The target was a DUF503 domain-containing protein from Bacillota.

Target sequence: MFIRAIAIDIHIPGARTLKDKRQVLQSIIVRLRRLNLSVAEVGYQDQWQRAALGVAMVGADLGLLEQLQAQILRLIEESYPVEIAHWEIRDYE

Starting binder sequence: MREFVRRLKRAAKNGATPNQLRAFLVVLAEEYGGLIPDQLEQAREQIREAEERGFSEEELISVIVSAIVALVLAIEFARRSRRRRRRR

The predicted pose of the binder on its target:
């Protein structure tokens, strides 16, 4: 069993209200949960153009987790009006 | 929190049942439930939904472990944010 967590720092330049941010962020969260990923908003709750998402992944093969991570980052940047400012990972032995 | 996740992983590797793994969620709820109530409820809902959809034991173990890890991240970030606000 391999466990990887990723924290993703996201900018939402088109968000003009907190409601705009919520709509975009909820769409991302729902999409990731449909891929059987565990997702939580982990930061910047009081800012409307910034968010941090934590994604947890569990699998039998680290190579598959690496592929899933790349898929997640690509999905967010390509499918939503957001920019990923940075991301970081944590692996649990 | 790293040691908490290491214990969770070790329990799963050593054949803990889904109910035994849920005990880890109970610990977080008792200690940190007031800090991250929304994220805690979302983790509970995800696990309930997996049970209702008839996930296999192996699938349910994965959902419980990943939901707990996501909650751990939320707790860690919330503790940083509270320190910044208190300094104001």
């Amino acid at each position: 069993m391999f466990i990887r967590a990723i924290a993703i720092d996201i900018h939402i330049p088109g968000a003009r209200t907190l409601k705009d941010k919520r709509q975009v962020l909820q769409s991302i969260i729902v999409r990731l949960r449909r891929l059987n990923l565990s997702v939580a908003e982990v930061g910047y709750q009081d800012q409307w153009q910034r968010a941090a998402l934590g994604v947890a992944m569990v699998g039998a093969d680290l190579g598959l987790l690496e592929q899933l991570q790349a898929q997640i980052l690509r999905l967010i940047e390509e499918s939503y009006p957001v920019e990923i400012a940075h991301w970081e990972i944590r692996d649990y032995e | 929190m790293r040691e908490f996740v290491r214990r969770l992983k070790r329990a799963a590797k050593n054949g803990a049942t889904p109910n035994q793994l849920r005990a880890f969620l109970v610990v977080l709820a008792e200690e940190y439930g007031g800090l991250i109530p929304d994220q805690l409820e979302q983790a509970r809902e995800q696990i309930r939904e997996a049970e209702e959809r008839g996930f296999s034991e192996e699938e349910l173990i994965s959902v419980i472990v990943s939901a707990i890890v996501a909650l751990v991240l939320a707790i860690e970030f919330a503790r940083r944010s509270r320190r910044r606000r208190r300094r104001r």

All structures here were computed, so every effect on binding is a prediction and not a measurement.

## Trial 1: S62→K/F77→Y

The pair S62→K/F77→Y, both in the binder's fourth helix, ranked better than the starting design and became the incumbent, the design to beat. Serine 62 had only grazed target V58, whereas the longer lysine lay against it. Tyrosine kept the phenylalanine's contacts with target A7 and V42, and its hydroxyl added a hydrogen bond to target E88. Either mutation could have supplied the gain.

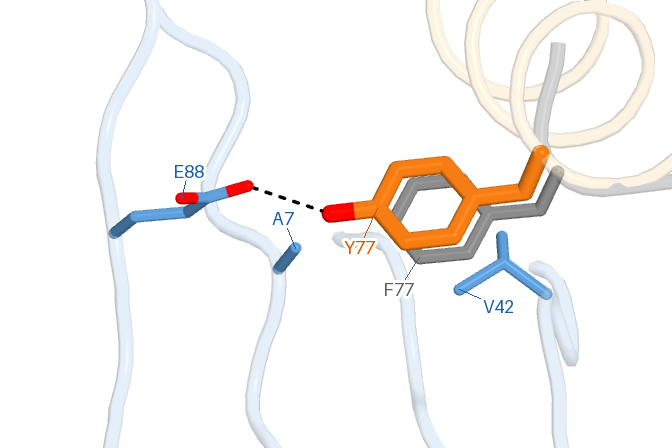
F77→Y beside target A7, V42 and E88, with the old side chain in gray, the new one in orange and target residues in blue. Throughout, dashed lines are the polar contacts of just the one model drawn; only those that persist from model to model count as bonds in the text.

## Trial 2: V69→I

V69→I, also in helix 4, weakened predicted binding and was dropped. Isoleucine met the same target residues as valine: I3, A56 and Y92. Its extra carbon found no new partner, and binder K9 lost touch with target M1. The site may already have been full, although the contacts did not establish that.

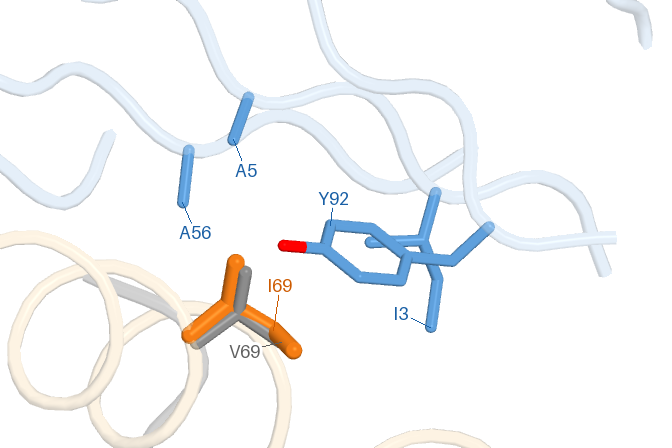
V69→I among target I3, A5, A56 and Y92.

## Trial 3: A67→E

With A67→E in helix 4, the design ranked better and became the incumbent. Alanine had engaged target S38 only through a backbone hydrogen bond. Glutamate preserved that bond, added another and rested against the serine, whose hydroxyl is a natural partner for a carboxylate. Meanwhile, binder Q46 left target L37 and S38 for R33, so the benefit may have involved this wider rearrangement.

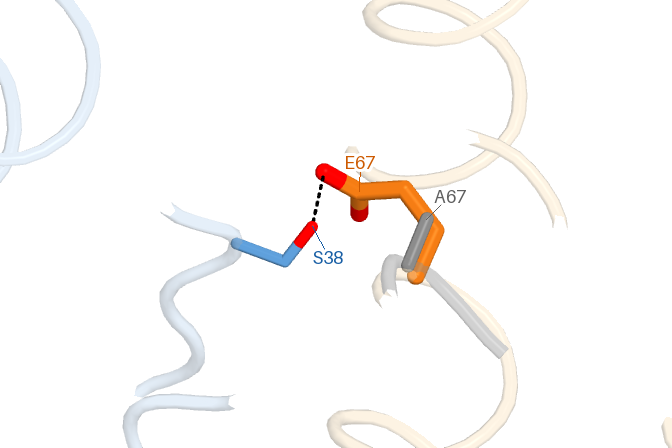
A67→E next to target S38.

## Trial 4: Q39→F

Q39→F, in helix 3, ranked far worse, and the incumbent stood. Glutamine had formed a hydrogen bond to the backbone of target E41. Phenylalanine, whose ring cannot make that bond, leaned on target V39 and A40 instead. Farther away, binder A12 lost target M1, and binder V65 lost target I3 and V58. The ring probably disturbed how the binder sat, in addition to removing a polar link.

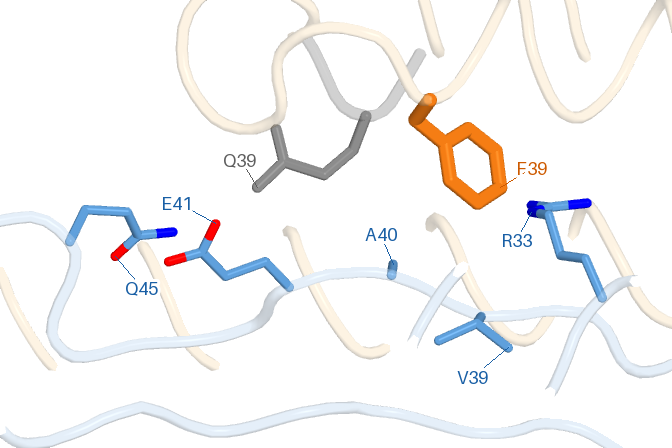
Q39→F with target R33, V39, A40, E41 and Q45.

## Trial 5: R2→D/S66→T/A70→V

Predicted binding grew stronger with R2→D/S66→T/A70→V, and all three were carried forward. In helix 1, arginine had hardly reached the target, but aspartate formed a salt bridge with target R90 and a hydrogen bond to Y92.

In helix 4, threonine retained serine's hydrogen bond to target S38 while extending its contact from A56 to M57 and V58. Alanine 70 had touched only target S38, whereas valine also covered V39, A40, V55 and A56. Small branched side chains plausibly filled gaps over these strands, though their contribution could not be separated from that of the charge reversal.

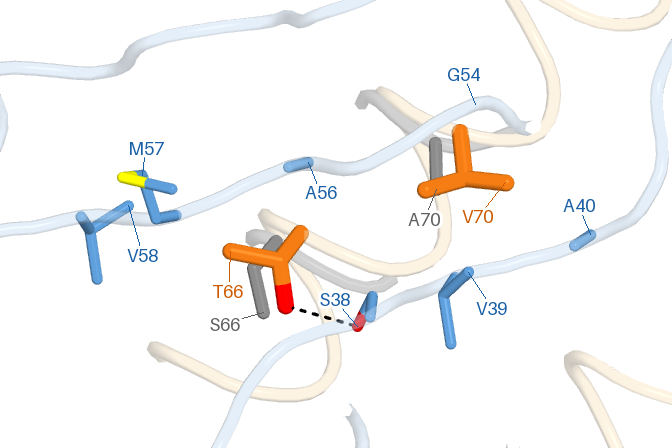
A70→V and S66→T against target S38, V39, A40, G54, A56, M57 and V58.

## Trial 6: E67→K/E76→W/R84→L/R85→H

The helix 4 set E67→K/E76→W/R84→L/R85→H ranked worse and was discarded. Lysine gave up glutamate's hydrogen bonds to target S38 and put a positive charge near target R33. Tryptophan touched target R90 but could not replace the salt bridge to it. Leucine lost a faint contact with target Y44, and histidine lost a salt bridge to target D46. Poorer charge pairing was a likely cause, despite a new bridge from binder R80 to target E88.

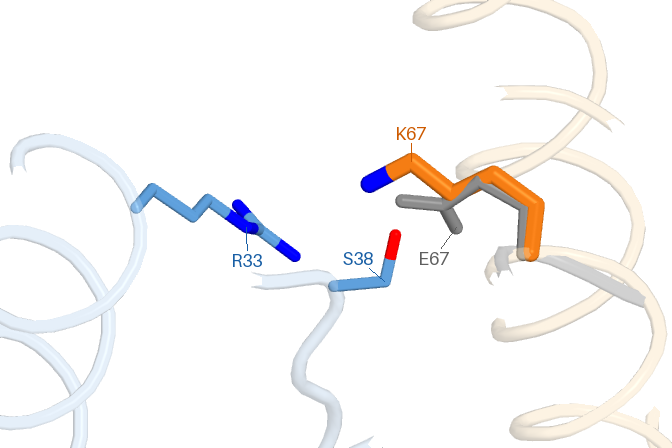
E67→K near target R33 and S38.

## Trial 7: A12→V/A74→E

A12→V/A74→E gave weaker predicted binding, so neither was kept. In helix 1, valine touched target M1 just as alanine had. In helix 4, glutamate reached target A40 as well as V42, placing a charge against nonpolar side chains that could not compensate it for lost water. That may have been the cost, but hydrogen bonds from binder D2 and Q39 also disappeared.

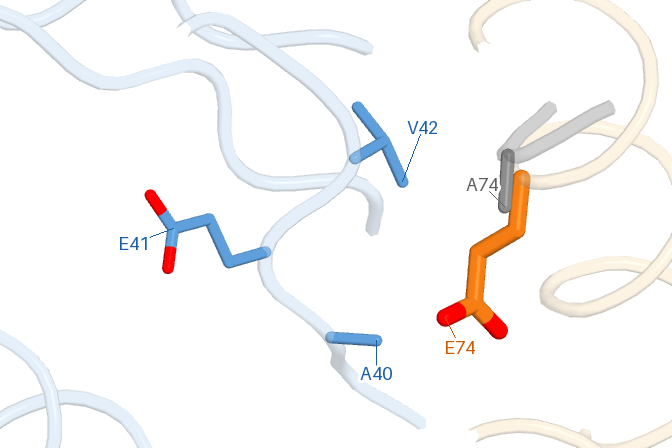
A74→E beside target A40, E41 and V42.

## Trial 8: K9→M/Q46→E/L73→W/R85→Y

The ranking was essentially unchanged by K9→M/Q46→E/L73→W/R85→Y, and the incumbent stayed. Methionine in helix 1 kept lysine's neighbors but lost its hydrogen bond to the backbone of target E93. Glutamate in helix 3 gained a salt bridge to target R33, while tyrosine in helix 4 forfeited one to target D46. Tryptophan spread beyond leucine's contacts with target A5 and G54 to I6, A7, E88 and R90, and bonded to the I6 backbone. Gains and losses may have canceled; a broader footprint did not guarantee a better rank.

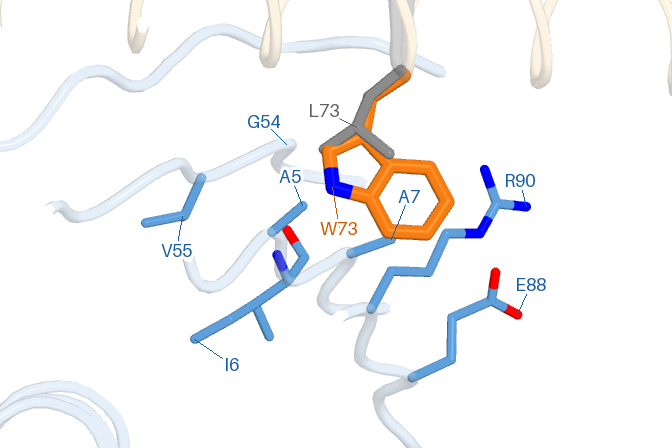
L73→W with target A5, I6, A7, G54, V55, E88 and R90.

## Trial 9: Q46→N/T66→A

Shortening two side chains with Q46→N/T66→A made the design rank worse, and both mutations were left behind. Asparagine scarcely reached target R33, where glutamine had rested. Alanine still touched target A56 but lost threonine's hydrogen bond to S38 and its contacts with M57 and V58. The backbone bond from binder E67 to target S38 went too, suggesting that a loosened polar network around that serine contributed.

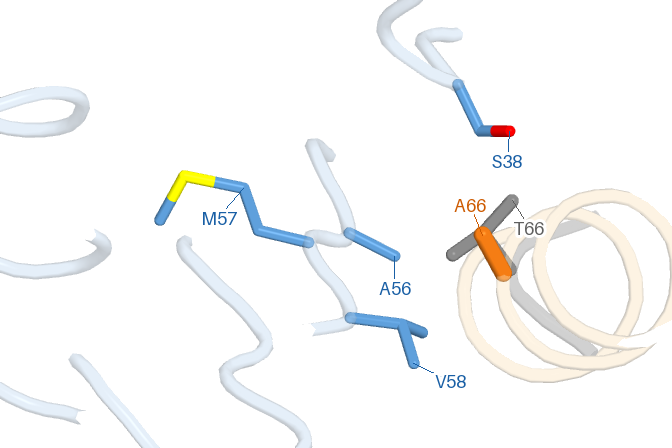
T66→A facing target S38, A56, M57 and V58.

## Trial 10: K9→V/Q42→E/L73→I/S81→A

K9→V/Q42→E/L73→I/S81→A strengthened predicted binding and produced a new incumbent. Isoleucine kept leucine's contacts with target A5 and G54 and added V42, perhaps because its branching suited that nonpolar surface. Of lysine's partners, valine 9 retained only target E93, but binder K13 now met target M1 and E93. Binder position 42, in helix 3, stayed at the fringe of target R33 and A40, where a negative charge might help at a distance. Binder position 81 had no lasting contact before or after. No single mutation could be credited.

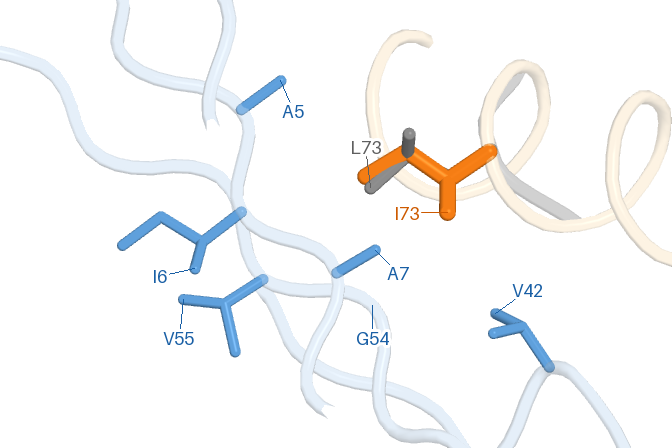
L73→I among target A5, I6, A7, V42, G54 and V55.

## Trial 11: K62→L/A74→G

K62→L/A74→G ranked level with the incumbent and was not adopted. Leucine lay against target V58 as lysine had, suggesting that this contact needed no charge. Glycine, lacking alanine's methyl group, nearly lost target V42. Binder Q39 also lost its hydrogen bond to target E41 without a net penalty, so that bond alone probably did not explain the large drop in trial 4.

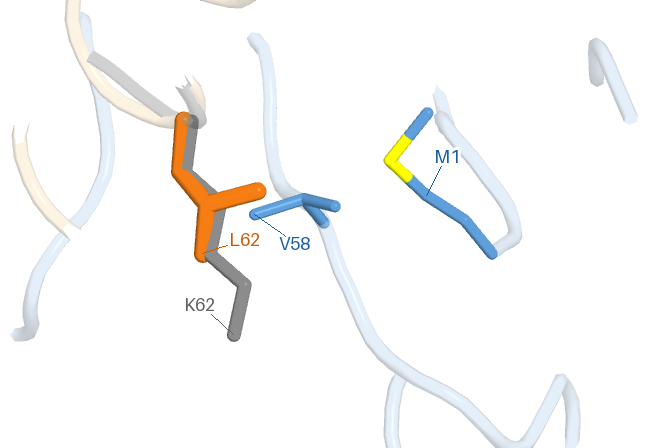
K62→L near target M1 and V58.

## Trial 12: V70→F

Predicted binding was far weaker with V70→F, and valine stayed. Phenylalanine touched everything valine had, plus target V42. However, binder D2 lost its salt bridge to target R90, binder Q46 left target R33, and binder Q39 switched from target E41 to Q45. The ring was probably too bulky for this closely fitted site and shifted the surrounding interface.

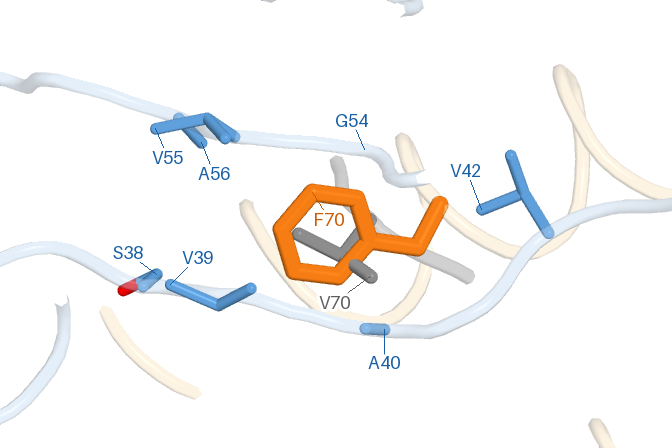
V70→F over target S38, V39, A40, V42, G54, V55 and A56.

## Trial 13: E42→D/E67→Y

E42→D/E67→Y left predicted binding about the same, and the incumbent held. Aspartate turned a glancing contact with target R33 into a salt bridge. Tyrosine stayed against target S38 but exchanged glutamate's hydrogen bonds there for bonds to R33 and the V39 backbone. This polar patch seemed to accept more than one arrangement of partners.

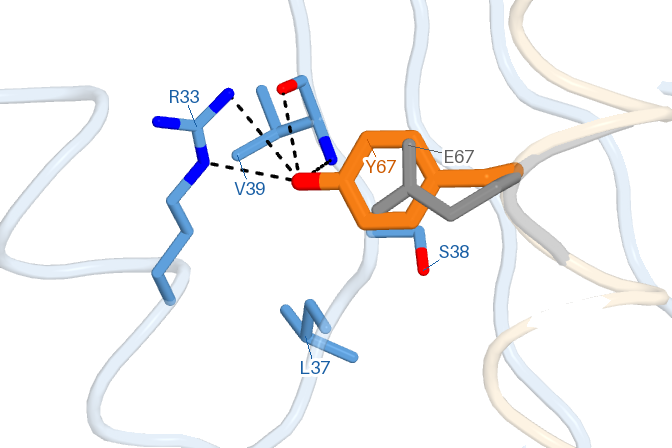
E67→Y with target R33, L37, S38 and V39.

## Trial 14: E76→D/Y77→W

The design with E76→D/Y77→W ranked neither better nor worse and was set aside. The shorter aspartate lost the salt bridge to target R90, possibly offset by a new one between binder R80 and target E88. Tryptophan covered the same target residues as tyrosine (A7, V42, Y44 and A52), so the larger ring appeared to be tolerated without adding much.

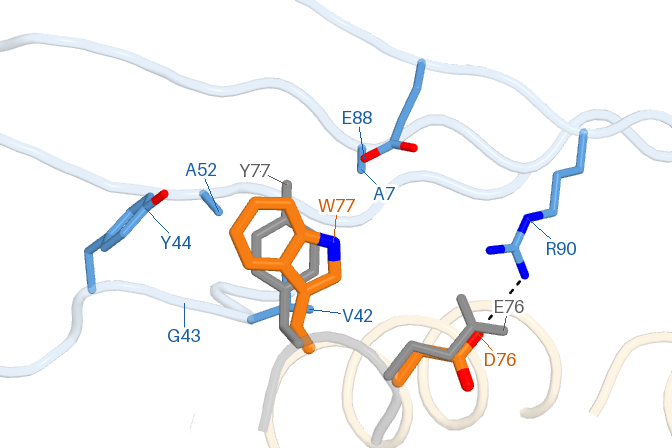
Y77→W and E76→D beside target A7, V42, G43, Y44, A52, E88 and R90.

## Trial 15: D2→E

D2→E made no appreciable difference to the ranking, so aspartate remained. Glutamate preserved the salt bridge to target R90 and the hydrogen bond to Y92, adding only some packing against R90. Negative charge seemed to matter more here than side-chain length.

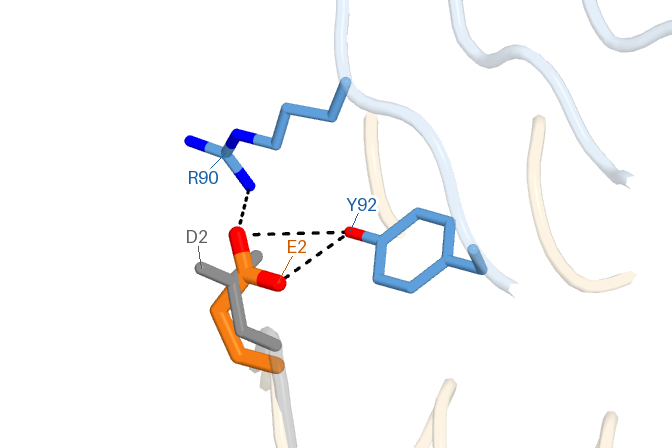
D2→E next to target R90 and Y92.

## Trial 16: V9→A

Predicted binding held steady with V9→A, which was not carried forward. Valine had rested on target E93, whereas alanine only brushed E93 and I3. Binder K13 also lost target M1 and E93, while binder V69 regained target I3. These helix 1 contacts with the target's chain ends may have contributed little.

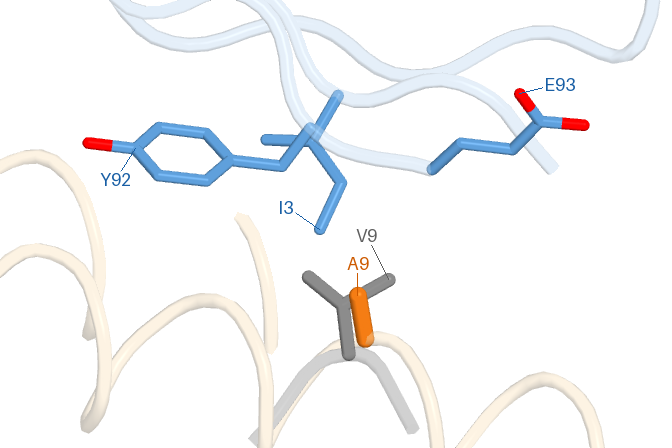
V9→A near target I3, Y92 and E93.

## Trial 17: V5→I/Q46→S

V5→I/Q46→S ranked on a par with the incumbent, which was retained. In helix 1, isoleucine lay against target Y92 just as valine had. Serine gave up glutamine's contact with target R33 at no evident cost. That pointed toward T66→A as the likelier cause of the decline in trial 9, although it was never tested alone.

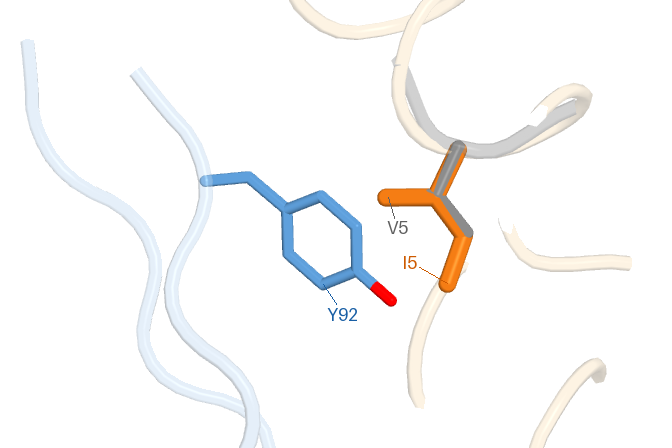
V5→I against target Y92.

## The resulting design and what the target favors

The best design overall was the incumbent from trial 10. It carried R2→D/K9→V/Q42→E/S62→K/S66→T/A67→E/A70→V/L73→I/F77→Y/S81→A, ranked far better than the start and had a confidently predicted interface.

Final binder sequence: MDEFVRRLVRAAKNGATPNQLRAFLVVLAEEYGGLIPDQLEEAREQIREAEERGFSEEELIKVIVTEIVVLVIAIEYARRARRRRRRR

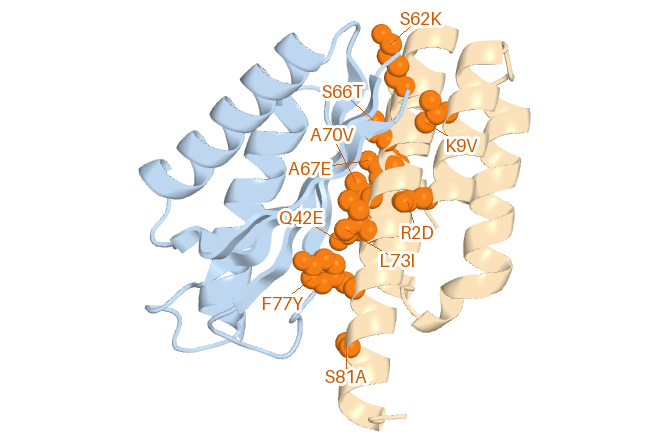
The whole final complex, with the target in pale blue, the binder in pale orange and side chains that differ from the start as orange spheres.

The predictions favored a binder whose fourth helix fitted closely over the target's largely nonpolar strands. Its core used compact, branched side chains: valine at 69 and 70 and isoleucine at 73, over small target residues such as A5, A40, G54 and A56. An aromatic ring at binder position 77 covered target A7, V42, Y44 and A52.

Around that core, the favored designs had matched polar partners. Binder T66 and E67 formed hydrogen bonds to target S38, binder Q39 met the backbone of target E41, and an acidic residue at binder position 2 paired with target R90 and Y92. Several of these preferences were inferred from grouped mutations. Binder positions 5, 9, 46 and 62 appeared more forgiving.

The predictions argued most strongly against a bulky ring at binder position 39 or 70, and also against enlarging V69. Less directly, they disfavored trimming binder T66 to alanine, placing a positive charge near target R33, or pressing a carboxylate against target A40 and V42.